# Shaping a nanobody against NATD1

The target is protein NATD1 from Decapoda: MLAAAGGGRRRVAAAACLTARTMAKAAGQQLNVIHDTHNMEFYVKLGEDKAYLQYDILNPKTKAVDLQHTVVPETFRGQGIGKVLAKEAFEYFIGRDQQMKLTCWYLKKYYKDNPLPQYTEKIIQS

The starting binder is a nanobody (VHH): ELQLVESGGGLVQAGGSLTVSCAASGRISSNYFTGWSRQAPGKERELVAGIFSDGSLDYADTVKGRFTISRDNAKNTLYLQMNSLKPEDTAMYYCAAEDISDDDAFQEYWGQGTQVTVSG

In silico complex, binder last:
């Protein structure tokens, strides 16, 4: 499959739109944040568990999203994993010019604690 | 561990008023977020009103000017005063609290809900 490398490269880029990985750090540990665009979640694997941030499409025409739920398993709390998930999600949608509704109290707190102008520009006030 | 019990829901005529309450079983820390959400049949759950740890308030646009959230720390009780009620306010109202330690913990505590029905 000789042309697969070139075609695979473009198919890999398309697959990256379905699933993407970002390296981040929390509590001195390197975290691999995976964005599963099919299941609409960002997550970090934690052995047999995971920490995740789930969203839904709010408006298919504008591609606005509703960030709905952030869960960090209790045994992993205190390591900043929730902040890593919030930061990754905000940066992803801001970078794609997508507006965000915050239906999660944790994410409202994260924004309140980190009121960057680029966040304010993309967060739907409701 | 932390238990939240809503009360005060019921049937009310459009234009009427109702107060719902949420009693917490224990003391809530200073980093605590508290608030009300609601879910109408066939609709997504939405945030209605919240109190952040610095005392600032947040309201959904659909309830601004009609609803008032408050908290009595001595009684560990959260209140939602609902005025000028509309049939669109009909929903199950849920109290929520988030116990945030000195870590970035994210455990949410939810009550079982209290039904508010506004007839027209």
């Amino acid at each position: 499959m000789l042309a697969a490398a070139g075609g695979g490269r473009r198919r890999v880029a398309a697959a990256a739109c379905l699933t993407a990985r970002t390296m981040a750090k929390a509590a001195g540990q390197q975290l691999n944040v995976i964005h599963d665009t099919h299941n609409m979640e960002f997550y970090v694997k934690l052995g047999e568990d995971k920490a995740y941030l789930q969203y839904d499409i709010l408006n298919p025409k504008t591609k606005a999203v509703d960030l709905q739920h952030t869960v960090v398993p209790e045994t992993f709390r205190g390591q900043g994993i929730g902040k890593v998930l919030a930061k990754e999600a905000f940066e992803y949608f801001i970078g794609r010019d997508q507006q965000m509704k915050l239906t999660c109290w944790y994410l409202k707190k994260y924004y309140k604690d980190n009121p960057l102008p680029q966040y304010t520009e993309k967060i739907i006030q409701s | 561990e932390l238990q939240l019990v809503e009360s005060g829901g019921g049937l009310v005529q459009a234009g009427g008023s109702l107060t719902v309450s949420c009693a917490a079983s224990g003391r809530i820390s200073s980093n605590y977020f508290t608030g009300w959400s609601r879910q109408a049949p066939g609709k997504e759950r939405e945030l209605v009103a919240g109190i952040f740890s610095d005392g600032s308030l947040d309201y959904a646009d659909t309830v601004k000017g009609r609803f008032t959230i408050s908290r009595d720390n001595a009684k560990n009780t959260l209140y939602l005063q609902m005025n000028s009620l509309k049939p669109e306010d009909t929903a199950m109202y849920y109290c929520a609290a988030e116990d945030i330690s000195d870590d970035d913990a994210f455990q949410e505590y939810w009550g079982q809900g209290t039904q508010v029905t506004v007839s027209g």

Residues are numbered sequentially along each chain, not by an antibody scheme. One side of the site is a target helix bearing Trp105, Lys108, Lys109 and Lys112. The nanobody meets it with hydrophobic Phe33, Leu47, Phe52 and Ile100, and with acidic Asp54 and Asp58. On the other side, Asp104 in the binder's CDR3 loop hydrogen-bonds to the backbone of target Gly80, Ile81 and Gly82.

All structures and outcomes here are computed predictions, untested by experiment. Each mutant is compared with the parent, the best design so far, and its substitutions carry forward only if it becomes the new parent.

## CDR3 and the helix-facing side of CDR2

Problem: Tighter or looser binding after changing alanine 105 to serine and glutamate 108 to aspartate?

Solution: Looser, by prediction. In the parent, Ala105 has no steady partner and Glu108 only grazes target His69. The mutant cannot be placed reliably on the target, and these sparse contacts do not explain why.

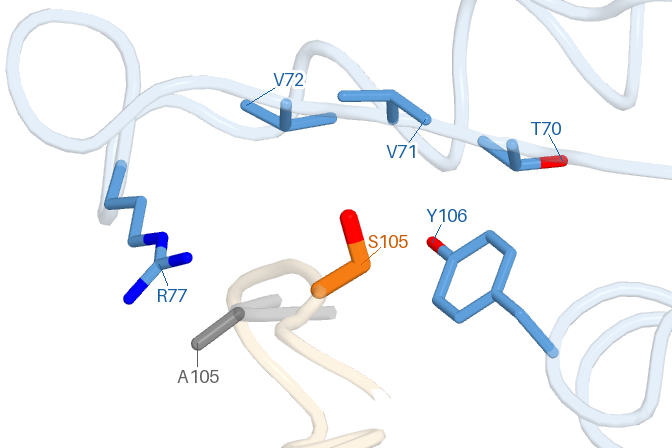
Alanine 105 to serine near target Thr70, Val72 and Tyr106, with the old side chain gray, the new one orange and target residues blue. These views use one predicted model apiece and draw its polar contacts as dashes; the text goes by what most predictions agree on, which may be fewer bonds.

Problem: True or false: changing phenylalanine 52 to tyrosine and aspartate 103 to arginine loosens predicted binding.

Solution: True. The parent's Phe52 lies against target Trp105, Lys108, Lys109 and Lys112, while its Asp103 brushes target Gly78. The mutant's placement is uncertain; a hydroxyl may disturb the packing, or arginine may suit this lysine-rich site poorly.

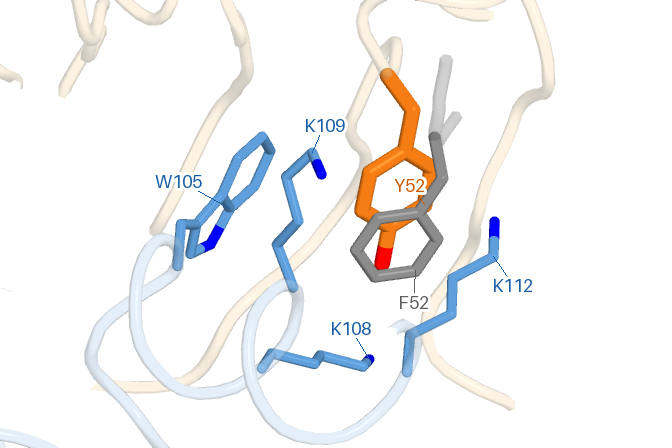
Phenylalanine 52 to tyrosine among target Trp105, Lys108, Lys109 and Lys112.

Problem: Does changing phenylalanine 52 to tryptophan and phenylalanine 106 to tyrosine improve binding?

Solution: No, predicted binding worsens, with no dependable bound arrangement. Tryptophan may be too bulky for the space Phe52 fills against the target helix. Binder Phe106 only skims target Val72, but its replacement could also contribute.

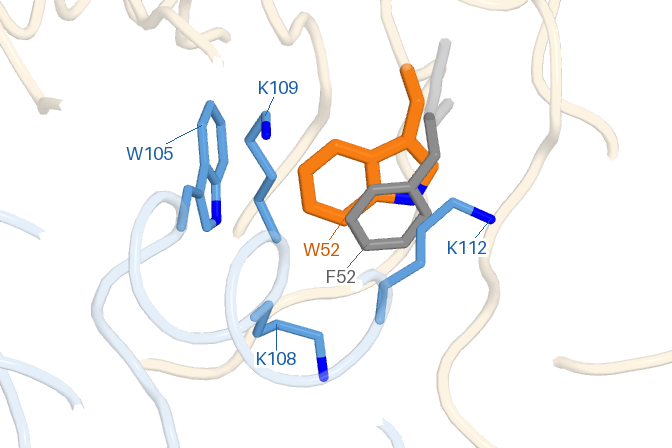
Phenylalanine 52 to tryptophan beside target Trp105, Lys108, Lys109 and Lys112.

Problem: Tighter or looser after changing aspartate 54 to glutamate and serine 56 to glycine?

Solution: Looser, as modelled. Both original residues engage target Lys112, Asp54 by a salt bridge and Ser56 by a hydrogen bond. The new contacts are unresolved, but glutamate moves the charge outward, and glycine removes the hydroxyl and may slacken the loop.

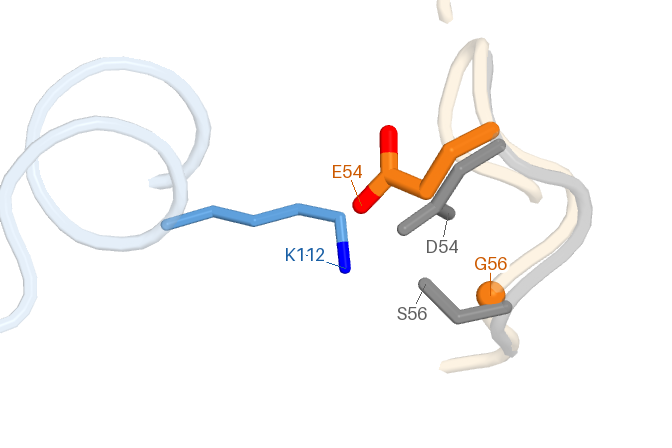
Aspartate 54 to glutamate and serine 56 to glycine, laid onto the parent's pose beside target Lys112.

Problem: True or false: with tyrosine 59 to glutamine and aspartate 103 to alanine, the mutant binds less tightly than the parent.

Solution: True, by prediction. The original residues only brush target Ser126 and Gly78, respectively. No convincing complex emerges for the mutant, and such light contacts leave the cause open.

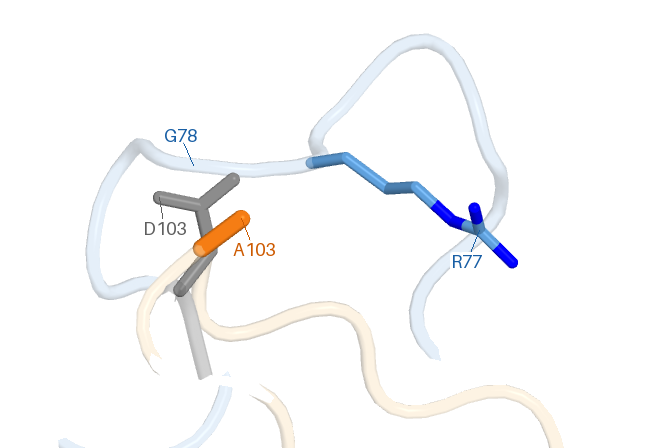
Aspartate 103 to alanine near target Arg77 and Gly78.

## CDR1 and its neighboring loops

Problem: Does changing phenylalanine 33 to aspartate and phenylalanine 52 to isoleucine improve binding?

Solution: No, it is expected to weaken. Both rings rest on target Lys109, and Phe52 covers more of the helix besides. The mutant's position is unclear. Lysine has a long hydrocarbon stem, so an added negative charge may not repay lost packing.

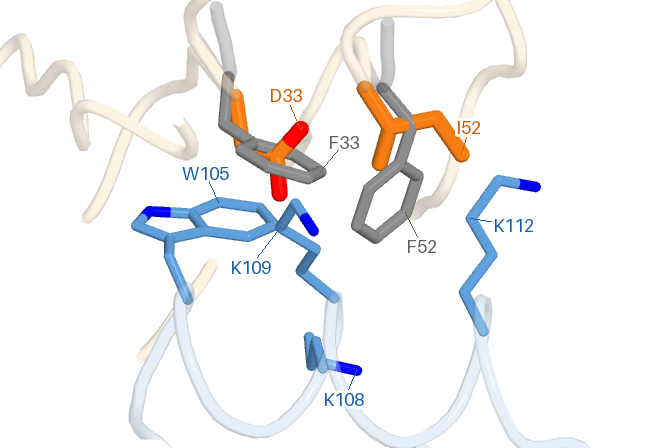
Phenylalanine 33 to aspartate and phenylalanine 52 to isoleucine, laid onto the parent's pose by target Trp105 and Lys109.

Problem: Tighter or looser after changing glycine 35 to threonine and phenylalanine 106 to leucine?

Solution: Looser in the prediction, with no trustworthy placement. Binder Gly35 grazes target Trp105, and binder Phe106 grazes target Val72. Threonine could crowd a tight space, or leucine could support CDR3 less well than a ring.

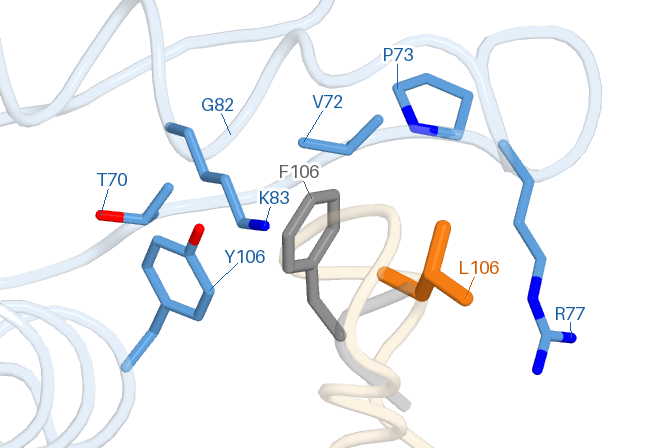
Phenylalanine 106 to leucine near target Val72, Pro73 and Arg77.

Problem: True or false: changing phenylalanine 33 to isoleucine and aspartate 103 to glutamate loosens binding.

Solution: False; predicted binding is far tighter, and this mutant becomes the parent. Ile33 keeps the packing against target Lys109 and adds Trp105. Where Asp103 merely brushed target Gly78, Glu103 lies along target Lys83 and forms a salt bridge with it.

A compact branched side chain may fit the helix better, and glutamate's extra carbon plausibly supplies reach, though neither can be credited alone. Elsewhere, binder Asp102 settles against target Arg77, while binder Glu44 approaches the like charge of target Asp66.

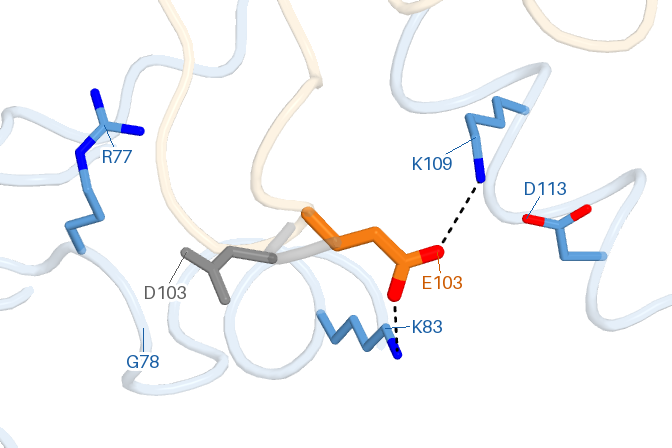
Aspartate 103 to glutamate with target Arg77, Gly78 and Lys83.

## Around the target's lysines and Val72

Problem: Does changing phenylalanine 52 to isoleucine and aspartate 58 to glutamate improve binding?

Solution: No, computed binding is far worse. In the parent, both residues touch target Trp105, and Asp58 pairs with target Lys108. The mutant finds no reliable fit. Since charge is preserved, the missing ring or the longer acid may be responsible.

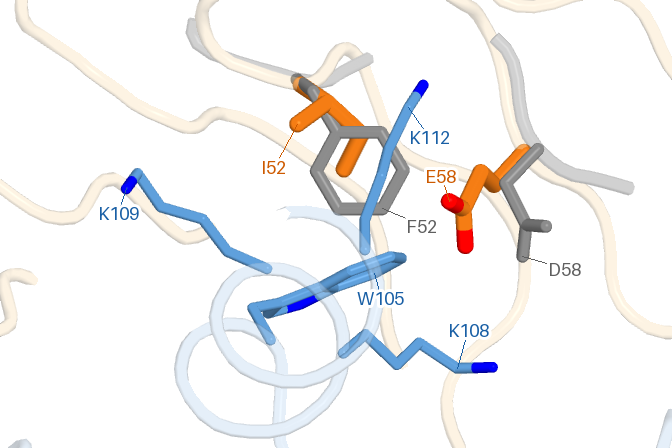
Phenylalanine 52 to isoleucine and aspartate 58 to glutamate by target Trp105, Lys108, Lys109 and Lys112.

Problem: Tighter or looser after changing aspartate 58 to leucine and phenylalanine 106 to tyrosine?

Solution: Much looser, as modelled. Leu58 still meets target Trp105 but gives up the salt bridge to Lys108. The parent's Phe106 now packs against target Val72 and Tyr106 and shares a backbone hydrogen bond with Val72; its replacement only skims target Val71, Val72 and Arg77. Either loss could matter.

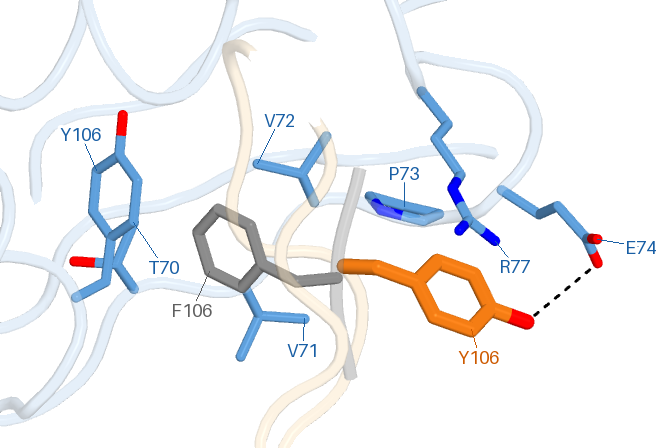
Phenylalanine 106 to tyrosine near target Val71, Val72 and Arg77.

Problem: True or false: changing serine 56 to aspartate and glutamate 108 to threonine weakens predicted binding.

Solution: True, by a wide margin. Asp56 turns a glancing contact with target Lys112 into packing and a salt bridge. Thr108, however, loses glutamate's hydrogen bond to target His69 and hardly reaches target Thr70. That loss, or repulsion among binder aspartates 54, 56 and 58, may outweigh the new bridge.

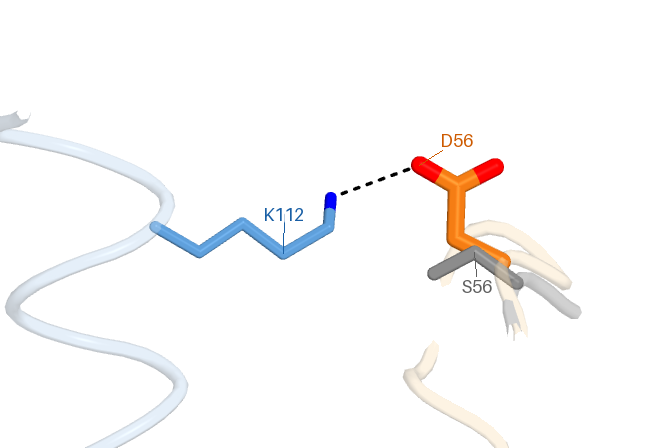
Serine 56 to aspartate beside target Lys112.

Problem: Does changing aspartate 58 to serine and glutamate 103 to valine improve binding?

Solution: No, predicted binding falls sharply. Ser58 still rests on target Trp105 and Val103 on target Lys83, but the salt bridges to target Lys108 and Lys83 vanish. Binder Asp102 also leaves target Arg77. Packing alone seems a poor replacement for paired charges here.

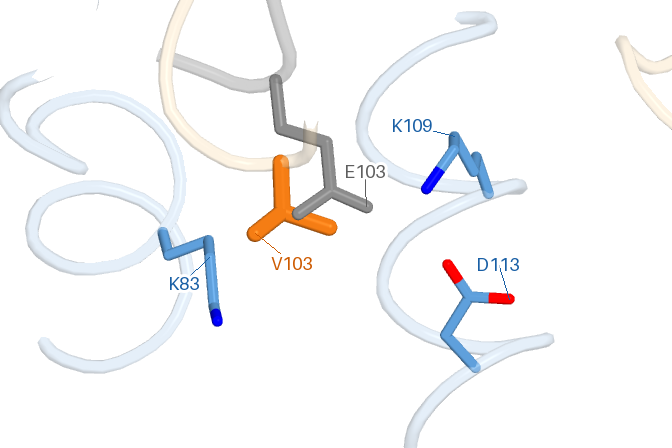
Glutamate 103 to valine with target Lys83, Lys109 and Asp113.

Problem: Tighter or looser after changing glycine 50 to proline and isoleucine 100 to valine?

Solution: Far looser, by prediction. Val100 keeps the contact with target Lys109. Pro50 presses on target Trp105, which glycine only grazed, and binder Ala96 joins it. Yet binder Phe52 and Asp58 lose that tryptophan, and Asp102 loses target Arg77. Filling the space at position 50 may displace more useful partners.

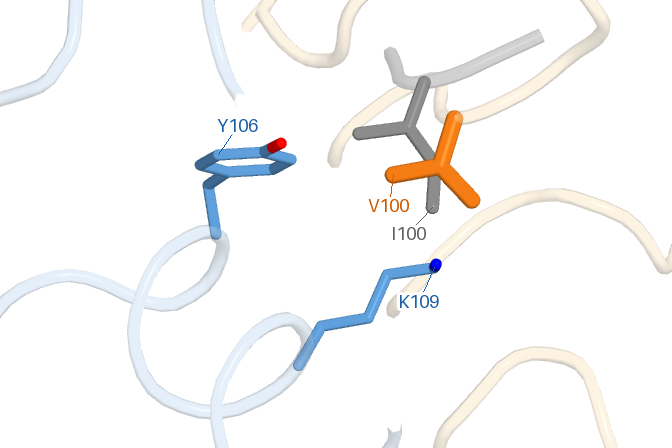
Isoleucine 100 to valine beside target Tyr106 and Lys109.

Problem: True or false: with serine 56 to arginine and phenylalanine 106 to tyrosine, the mutant binds less tightly than the parent.

Solution: False; it is predicted to bind more tightly and becomes the parent. Ser56 scarcely met target Lys112, whereas the long Arg56 forms a salt bridge with target Asp113, despite nearing positive Lys109. Binder Tyr106 lies against target Val72 and Arg77, giving up the backbone bond and the contact with target Tyr106.

Target Lys112 switches its salt bridge from binder Asp54 to Asp58, and Asp54 sits near the like-charged target Asp113. Binder Arg45 gains a hydrogen bond to target Thr103, while binder Asp102 leaves target Arg77. The same tyrosine appears in two earlier losing mutants, but never alone, so the credit stays with the pair.

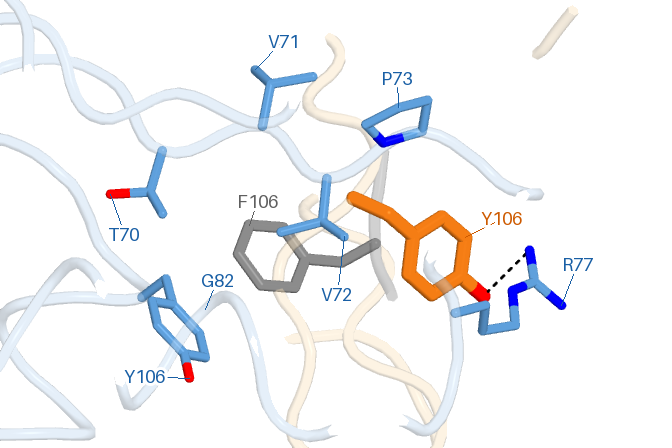
Phenylalanine 106 to tyrosine among target Val72, Arg77 and Tyr106.

## The Trp105 and Lys83 surfaces

Problem: Does changing isoleucine 33 to glutamate and serine 53 to glutamate improve binding?

Solution: No, modelled binding is far worse, with no clear bound position. The parent's Ile33 covers target Trp105 and Lys109, and its Ser53 just reaches that lysine. Burying a charge beside tryptophan may cost more than attraction to lysine returns.

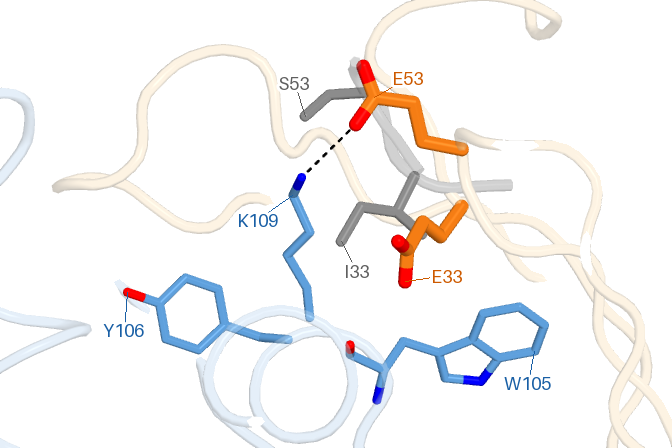
Isoleucine 33 to glutamate and serine 53 to glutamate near target Trp105, Tyr106 and Lys109.

Problem: Tighter or looser after changing glutamate 103 to valine and tyrosine 106 to lysine?

Solution: Much looser, as computed. The parent's Glu103 pairs with target Lys83 and makes a backbone hydrogen bond to target Tyr106. The mutant's contacts are uncertain, but valine cannot form the salt bridge, and lysine replaces a ring with a charge that target Arg77 may repel.

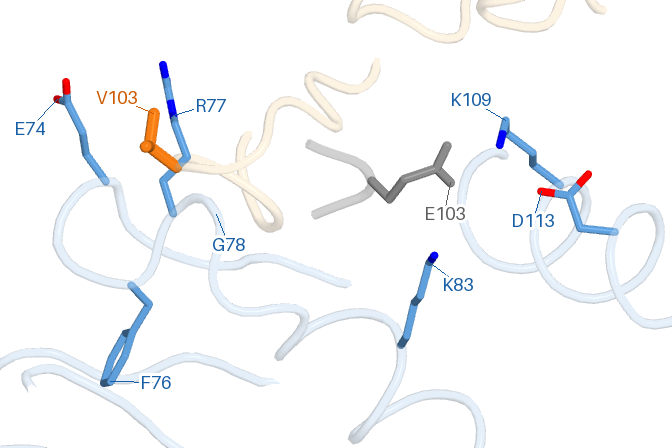
Glutamate 103 to valine, laid onto the parent's pose near target Arg77, Gly78 and Lys83.

Problem: True or false: changing glycine 50 to tyrosine and glutamate 103 to leucine loosens predicted binding.

Solution: True, and greatly; the mutant cannot be positioned with confidence. Binder Gly50 sits just beside target Trp105, where a large ring may clash, and leucine removes the charge that pairs with target Lys83.

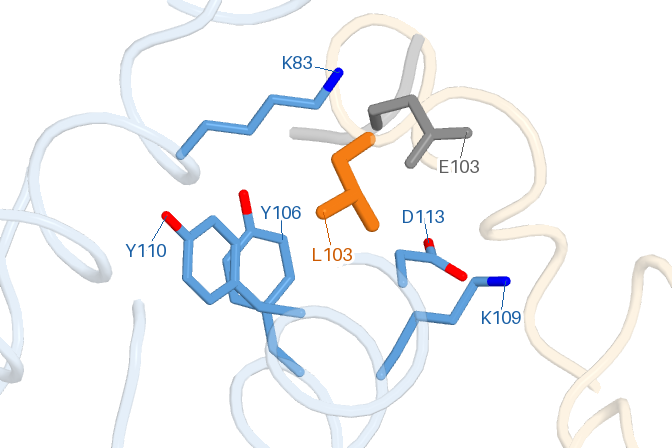
Glutamate 103 to leucine with target Lys83, Tyr106 and Lys109.

## The whole interface

The best design is predicted to bind far better than the start. It carries phenylalanine 33 to isoleucine, serine 56 to arginine, aspartate 103 to glutamate and phenylalanine 106 to tyrosine.

Its sequence is: ELQLVESGGGLVQAGGSLTVSCAASGRISSNYITGWSRQAPGKERELVAGIFSDGRLDYADTVKGRFTISRDNAKNTLYLQMNSLKPEDTAMYYCAAEDISDEDAYQEYWGQGTQVTVSG

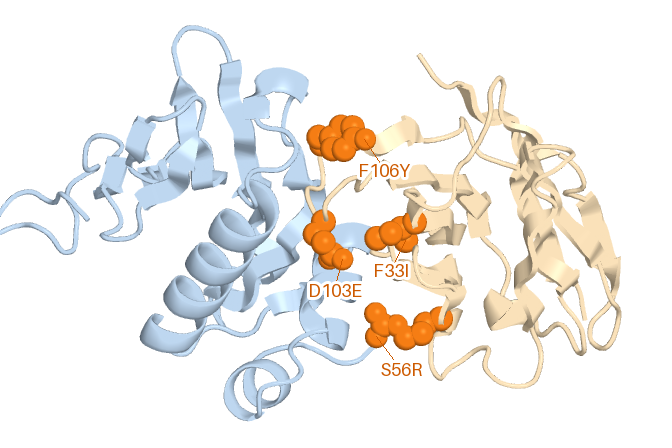
The final complex, with the target pale blue, the binder pale orange and side chains that differ from the start as orange spheres.

Along the target helix around Trp105, the predictions favor hydrophobic packing from binder Ile33, Leu47, Phe52 and Ile100, with little Gly50 leaving room. Matched charges border this patch: binder Asp58 pairs with target Lys108 and Lys112, and binder Arg56 with target Asp113.

In CDR3, they favor a long acid at position 103 for target Lys83 and an aromatic ring at 106 against target Val72 and Arg77. Binder Asp104 holds the target backbone from Gln79 to Gly82, binder Asp99 pairs with target Arg77, and binder Glu108 hydrogen-bonds to target His69.

Because substitutions come in pairs, lessons about single positions remain inferences. The predictions disfavor mutants that put an acid at binder position 33, enlarge Gly50, replace Phe52, Asp58 or Glu108, or remove the negative charge at 103. Even on this lysine-rich surface, acids appear most useful where they reach a partner without disturbing the hydrophobic patch.